# A minibinder for the head-to-tail adaptor of Dermabacter

Target sequence: MLFEVDDPDEVAAQLIRDYCGWHVAPVLEESIILDGNGEGRILLPSRRVLNVFEVQVHGEALAASEFEWSQDGVLKRVGGVWPDSYRSIRVTLEHGFDYAGVLADVARAIVARMNADPTGVIASQRAGTQSVSFRSGAFGGGGGGGLLSTERELLAPYKLTWGP

Starting minibinder: SALFFPRYSERMYEYLEQFRQAAQKGGDGEEALRLYRKLMAAAETEEQRKRVIKLWNRYAKRNGWELQQ

All structures and effects described here were predicted by computation, and none was measured.

## The binder's helices

The first mutant carried R20->E/R62->Q and was predicted to bind the target more loosely than the starting design. R20, in binder helix 1, had lain against target V27 and L50 and formed salt bridges with E94 and D98. R62, in helix 3, had touched target F53 and hydrogen-bonded to its backbone. The mutant could not be placed reliably. A glutamate facing acidic residues was a plausible cause, but the two mutations could not be separated.

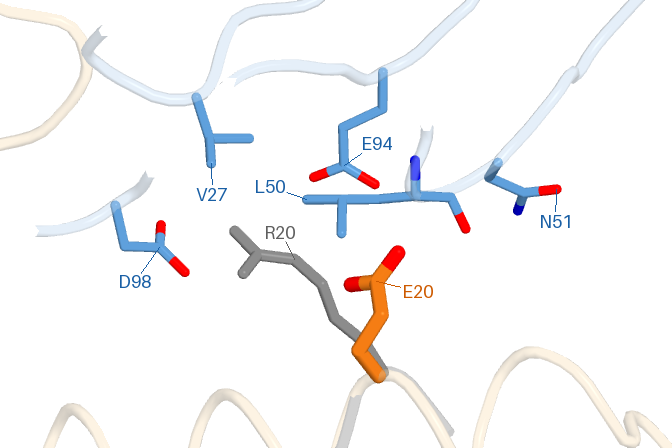
R20->E overlaid on the earlier pose near target V27, L50, E94 and D98, with the old side chain gray, the new one orange and target residues blue. These views use one predicted model apiece and draw its polar contacts as dashes; the text counts only contacts that most of the models share.

Under Y59->A, predicted binding was worse. This helix 3 tyrosine had rested on target N51 and F53 and hydrogen-bonded to E94. Alanine has neither ring nor hydroxyl, which probably explained why no dependable pose emerged.

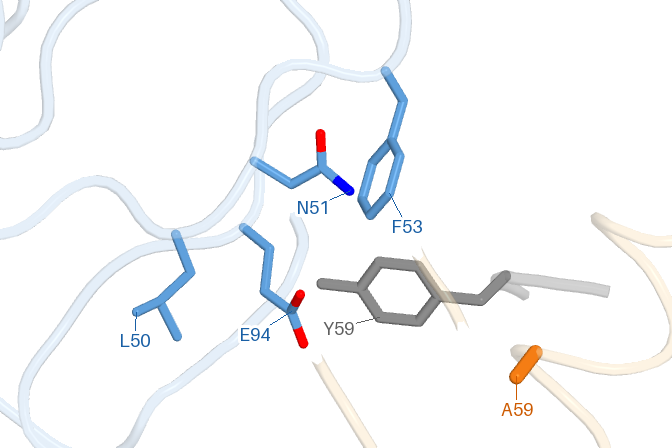
Y59->A beside target N51, F53 and E94.

When introduced into helix 3, L55->R had little effect on predicted binding. The leucine had only grazed target E94, whereas arginine formed a salt bridge with it. The cost of taking charged groups out of water may have offset the gain. The starting sequence remained the working design.

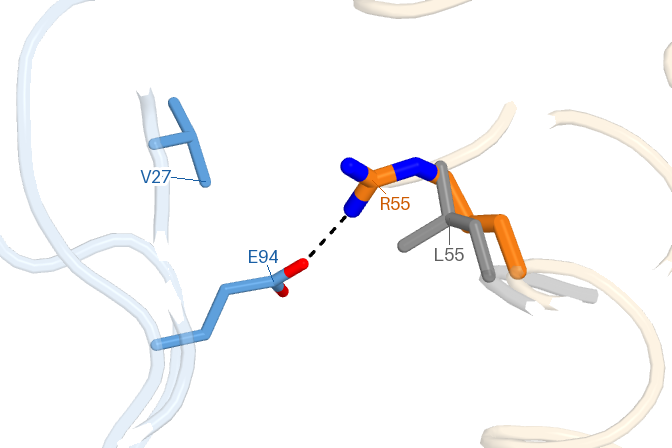
L55->R beside target V27 and E94.

## The N-terminal loop

The next mutation was R7->V, and the resulting binder was predicted to be tighter. In the binder's N-terminal loop, R7 had leaned on target P26, while valine made no lasting contact. Elsewhere, binder F4 reached target R17, binder Q24 reached target N51, and the salt bridge to target E29 passed from R58 to R62, with R58 also leaving target F53. The benefit may have come from this resettling. The mutant became the working design.

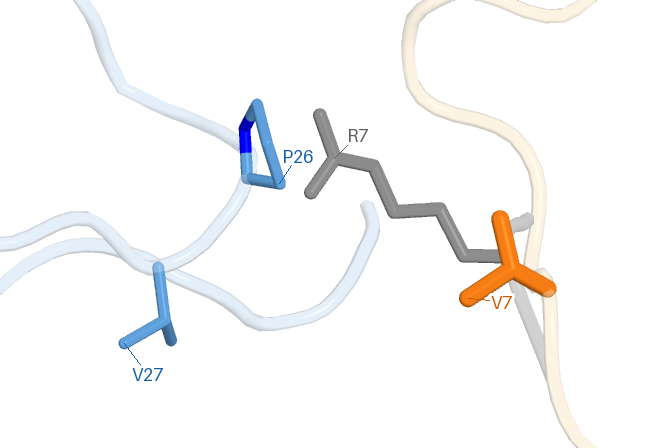
R7->V beside target P26 and V27.

Under F4->I, binding was expected to be worse. The phenylalanine had occupied a largely hydrophobic pocket lined by target A13, I16, R17, A25, L103, A104 and A107, with its backbone hydrogen-bonded to that of A100. Isoleucine left the pose uncertain, suggesting that hydrophobicity alone was insufficient.

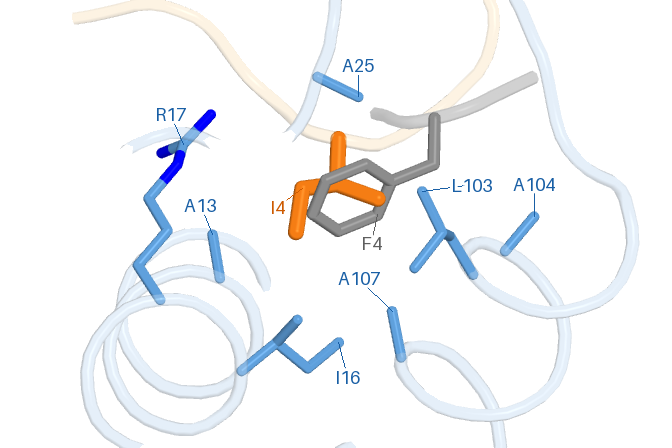
F4->I among target A13, I16, R17, L103 and A104.

At the same position, F4->L impaired predicted binding and also gave no trustworthy pose. Leucine branches farther from the backbone than isoleucine, but it too is smaller than phenylalanine and lacks the flat ring that the pocket seemed to prefer.

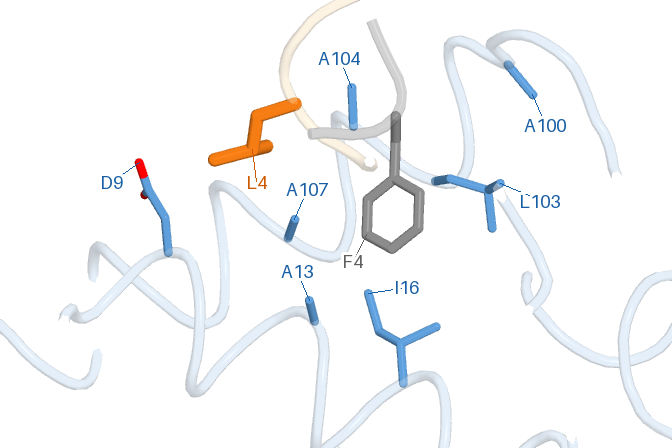
F4->L among target A13, I16, L103 and A104.

## Polar side chains facing the target's strands

The mutant R58->Q was modelled as a looser binder than the working design. In helix 3, R58 had only brushed target E29, and glutamine actually settled against it, so the contacts did not explain the loss. A positive charge near this acidic residue may have helped even without a steady salt bridge.

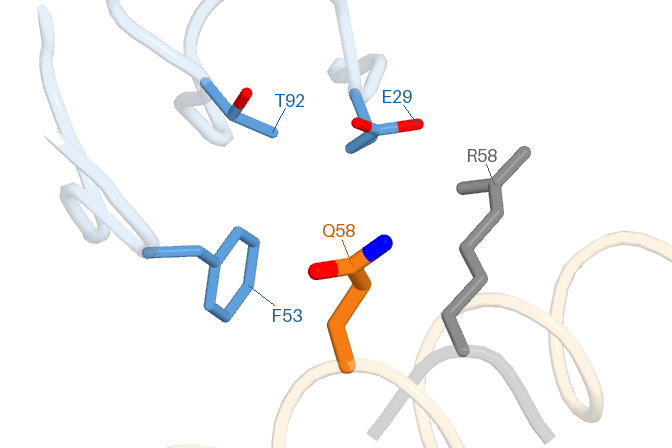
R58->Q beside target E29, F53 and T92.

Under R20->L, predicted binding was far worse, and the binder's position became unclear. Leucine could in principle mimic the arginine's nonpolar contact with target V27 and L50, but not its salt bridge to D98. This single mutation pointed to the charged tip as valuable, despite the like charge of target R48 nearby.

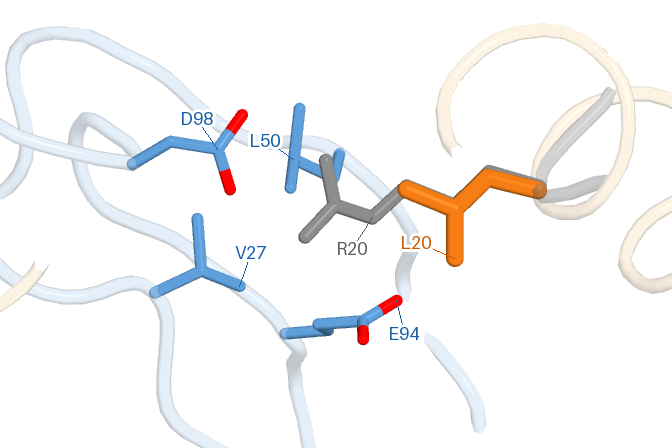
R20->L overlaid on the earlier pose near target V27, L50, E94 and D98.

Introduced together, R20->Q/Y59->N greatly impaired predicted binding, leaving no reliable pose. Both replacements could still form hydrogen bonds, but glutamine lacked the charge that had paired with target D98, and asparagine lacked the ring and reach that had engaged target F53 and E94. Either mutation could have contributed.

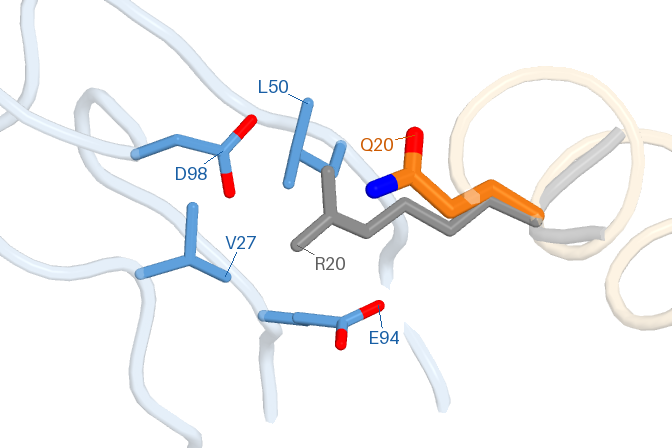
R20->Q overlaid on the earlier pose near target V27, L50, E94 and D98.

## The pocket and the edges of the interface

With F4->W, the binder was predicted to hold the target more loosely, and its placement was uncertain. Tryptophan kept an aromatic ring but may have been too bulky for the space among target A13, I16 and L103. The pocket appeared to select for size and shape.

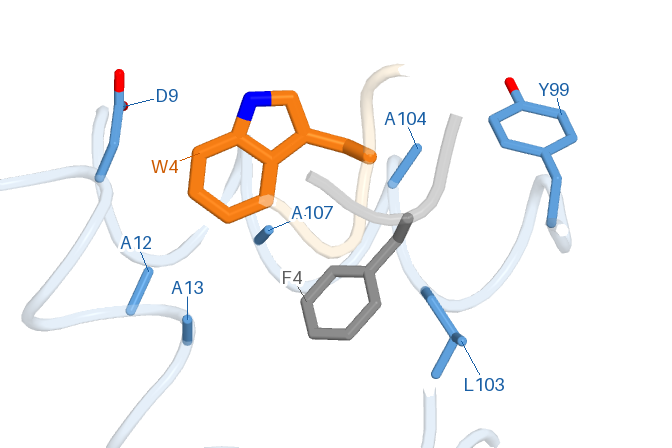
F4->W among target A13, L103, A104 and A107.

Under Q24->E, computed binding was far worse. The helix 1 glutamine had lain against target N51, and the mutant had no convincing pose. Glutamate is similar in shape but trades a hydrogen-bond donor for a negative charge, which may have been unwelcome against a face bearing E94 and D98.

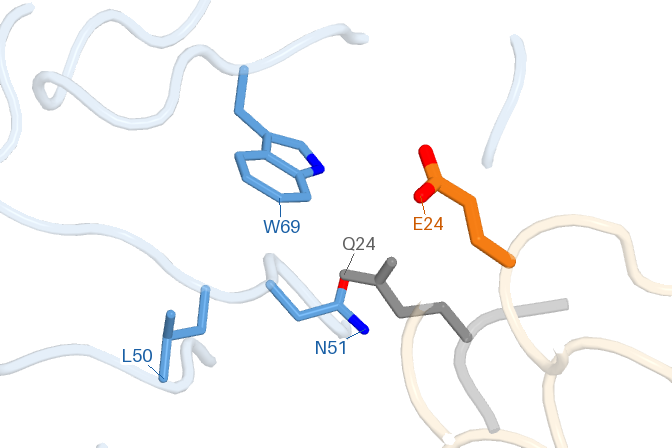
Q24->E beside target L50, N51 and W69.

When introduced into the N-terminal loop, L3->P improved predicted binding. Leucine had touched target D9, and proline kept that contact while adding A13. Its ring restricts the backbone and may have steadied the loop just ahead of F4. The mutation was carried forward.

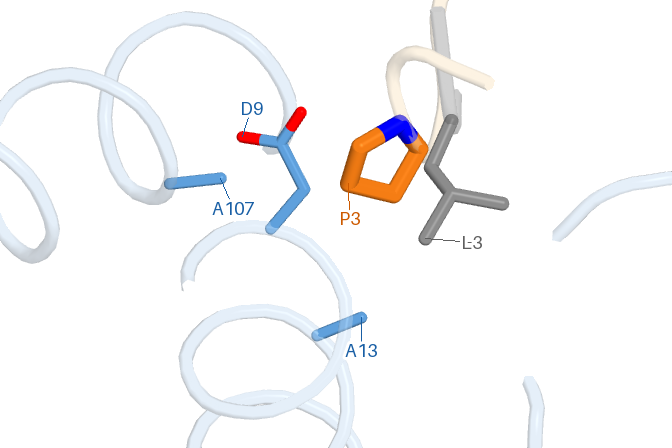
L3->P beside target D9, A13 and A107.

The next mutant combined F4->L/Y13->Q and was predicted to be a far looser binder. It removed both the ring in the pocket and the helix 1 ring that had rested on target D98 and Y99, and no clear pose remained. The drop exceeded the earlier one for F4->L alone, hinting that binder Y13 mattered, although the working design had changed in between.

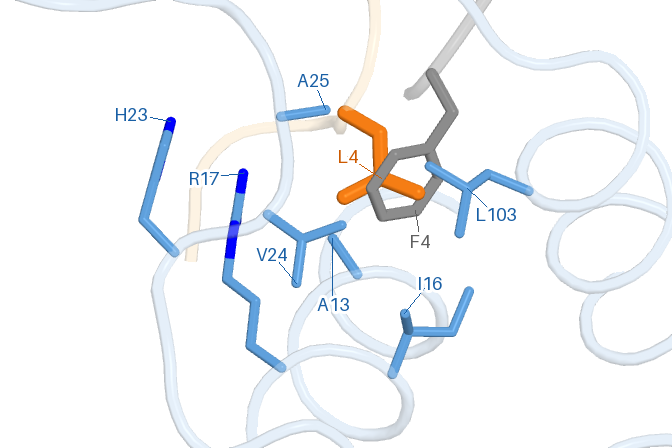
F4->L among target A13, I16, R17, A25 and L103.

## The tip of the loop

Under A2->N, predicted binding was better. Alanine had scarcely reached target D9, whereas asparagine lay against target A104 and hydrogen-bonded to its backbone. The backbone of binder S1 also gained a hydrogen bond to D9, which P3 no longer touched. The short amide seemed to fasten the chain end beside the pocket, and it joined the working design.

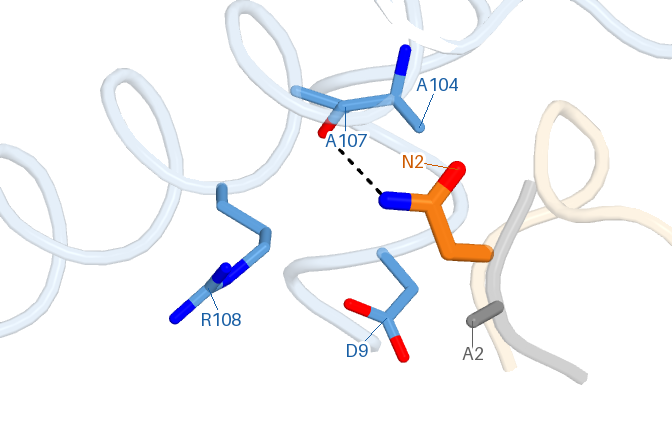
A2->N beside target D9, A104, A107 and R108.

Lengthening that side chain with N2->Q greatly impaired predicted binding. Residue 2 left target A104 and hydrogen-bonded through its own backbone to target R17, while binder S1 moved from target D9 to A13 and Q14. Binder P3 lost target A13, and F4 lost its backbone bond to A100. One extra methylene apparently put the amide out of register and displaced the loop.

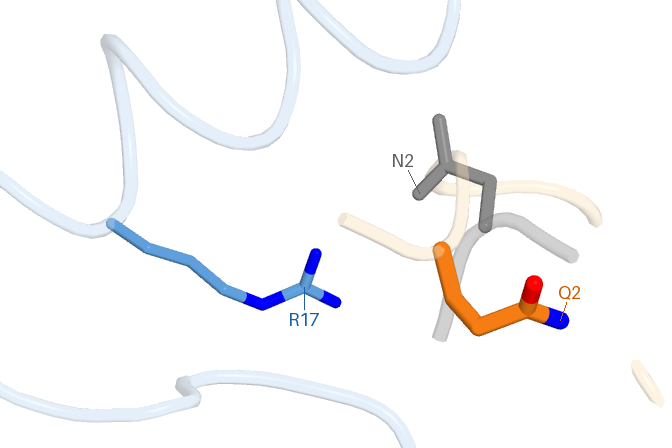
N2->Q beside target R17, with the earlier binder overlaid on the new pose.

## The loop and helices together

Next came R20->I/R62->P, giving a binder modelled as far looser. Isoleucine only skimmed target D98 and Y99, without the arginine's salt bridge or its contacts with V27 and L50. Proline gave up the bridge to target E29 and the contact with F53, and may also have distorted helix 3. The binder shifted, and F4 lost its hold on target A100 and A104. New contacts from binder P3 and F5 did not compensate.

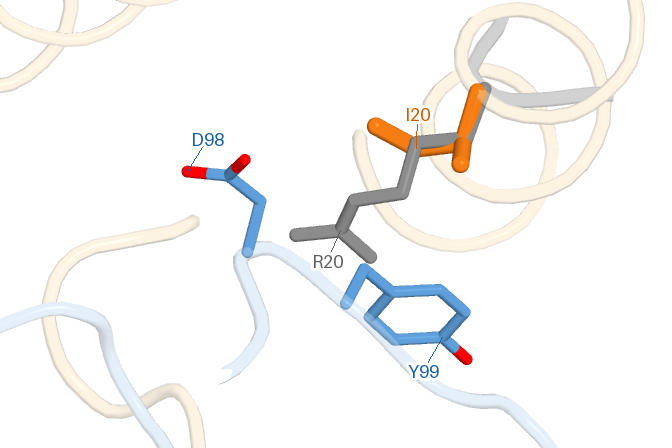
R20->I beside target D98 and Y99, with the earlier binder overlaid on the new pose.

Under F5->A/L16->A, binding was expected to be better. In the loop, residue 5 made only glancing contact with target Y99 and A104 both before and after. In helix 1, residue 16 lost a faint contact with target D98. Binder R58 gained target F53 and E94, while R20 left target V27. Trimming underused bulk may have let the helices seat better, though neither mutation could be credited alone. Both were kept.

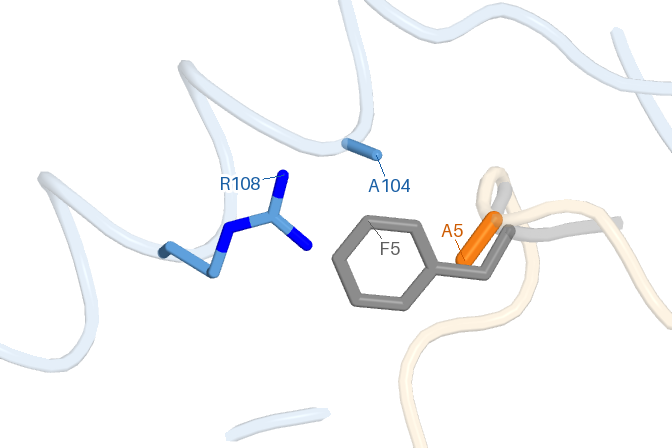
F5->A beside target A104 and R108.

When introduced into this binder, F4->L/R62->L greatly impaired predicted binding. L4 stayed near target A13, I16 and R17 and touched A25, but lost L103, A104 and the backbone bond to A100. L62 still touched target F53 but could not pair with E29. Binder N2 and Q24 also let go of target A104 and N51 respectively, and new contacts from P3 and V7 did not make up the difference.

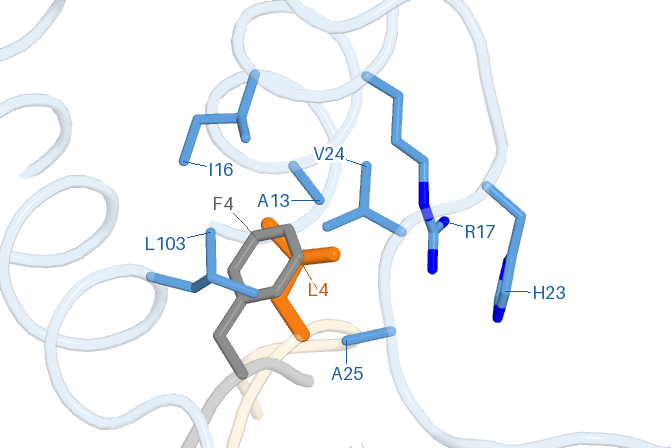
F4->L among target A13, I16, R17, A25 and L103.

The mutant with F4->L alone was predicted to bind more loosely than the working design. Leucine touched target A13, I16, A25 and L103, but lost R17, A104 and the backbone bond to A100. Binder N2 again came away from A104, suggesting that the ring helped position its neighbors. The loss was milder than in the preceding mutant, implying that R62->L had added a cost, probably through the missing salt bridge.

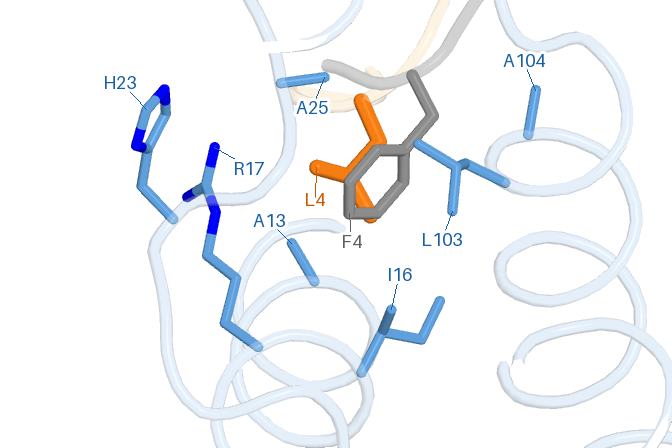
F4->L among target A13, I16, A25, L103 and A104.

## What the target asks of a binder

The best design carried A2->N/L3->P/F5->A/R7->V/L16->A and was predicted to bind far better than the starting design, with a confidently modelled interface.

Its sequence: SNPFAPVYSERMYEYAEQFRQAAQKGGDGEEALRLYRKLMAAAETEEQRKRVIKLWNRYAKRNGWELQQ

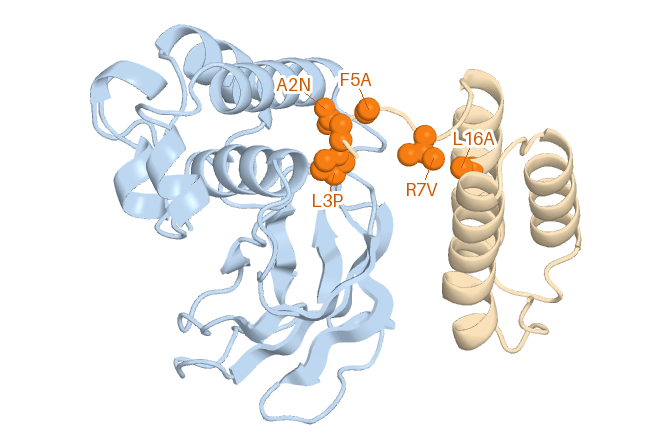
The whole final complex, with the target pale blue, the binder pale orange and side chains that differ from the start as orange spheres.

The predictions favored a binder that held two regions. At the pocket formed by target A13, I16, R17, L103 and A104, they favored phenylalanine at binder position 4 over isoleucine, leucine or tryptophan. Proline at position 3 and a short amide at position 2, hydrogen-bonded to the backbone of target A104, supported it. Small side chains suited positions 5 and 16, judged as a pair, and valine suited position 7 better than arginine.

Across the target's strands and the adjoining loop, the predictions favored positive charges and tyrosine rings. Binder R20 paired with target E94 and D98, R58 with E29 and E94, and R62 with E29. Binder Y59 lay on target F53 and hydrogen-bonded to N51 and E94, while a neutral Q24 bonded to the backbone of target L50. Binder Y13 covered target D98 and Y99, though it was never tested alone.

The changes to avoid were removing those arginines or rings, placing an acid at position 24, and lengthening the amide at position 2. An extra salt bridge from position 55 brought no clear predicted gain. The improvements all came from changing peripheral residues while keeping the main anchors intact.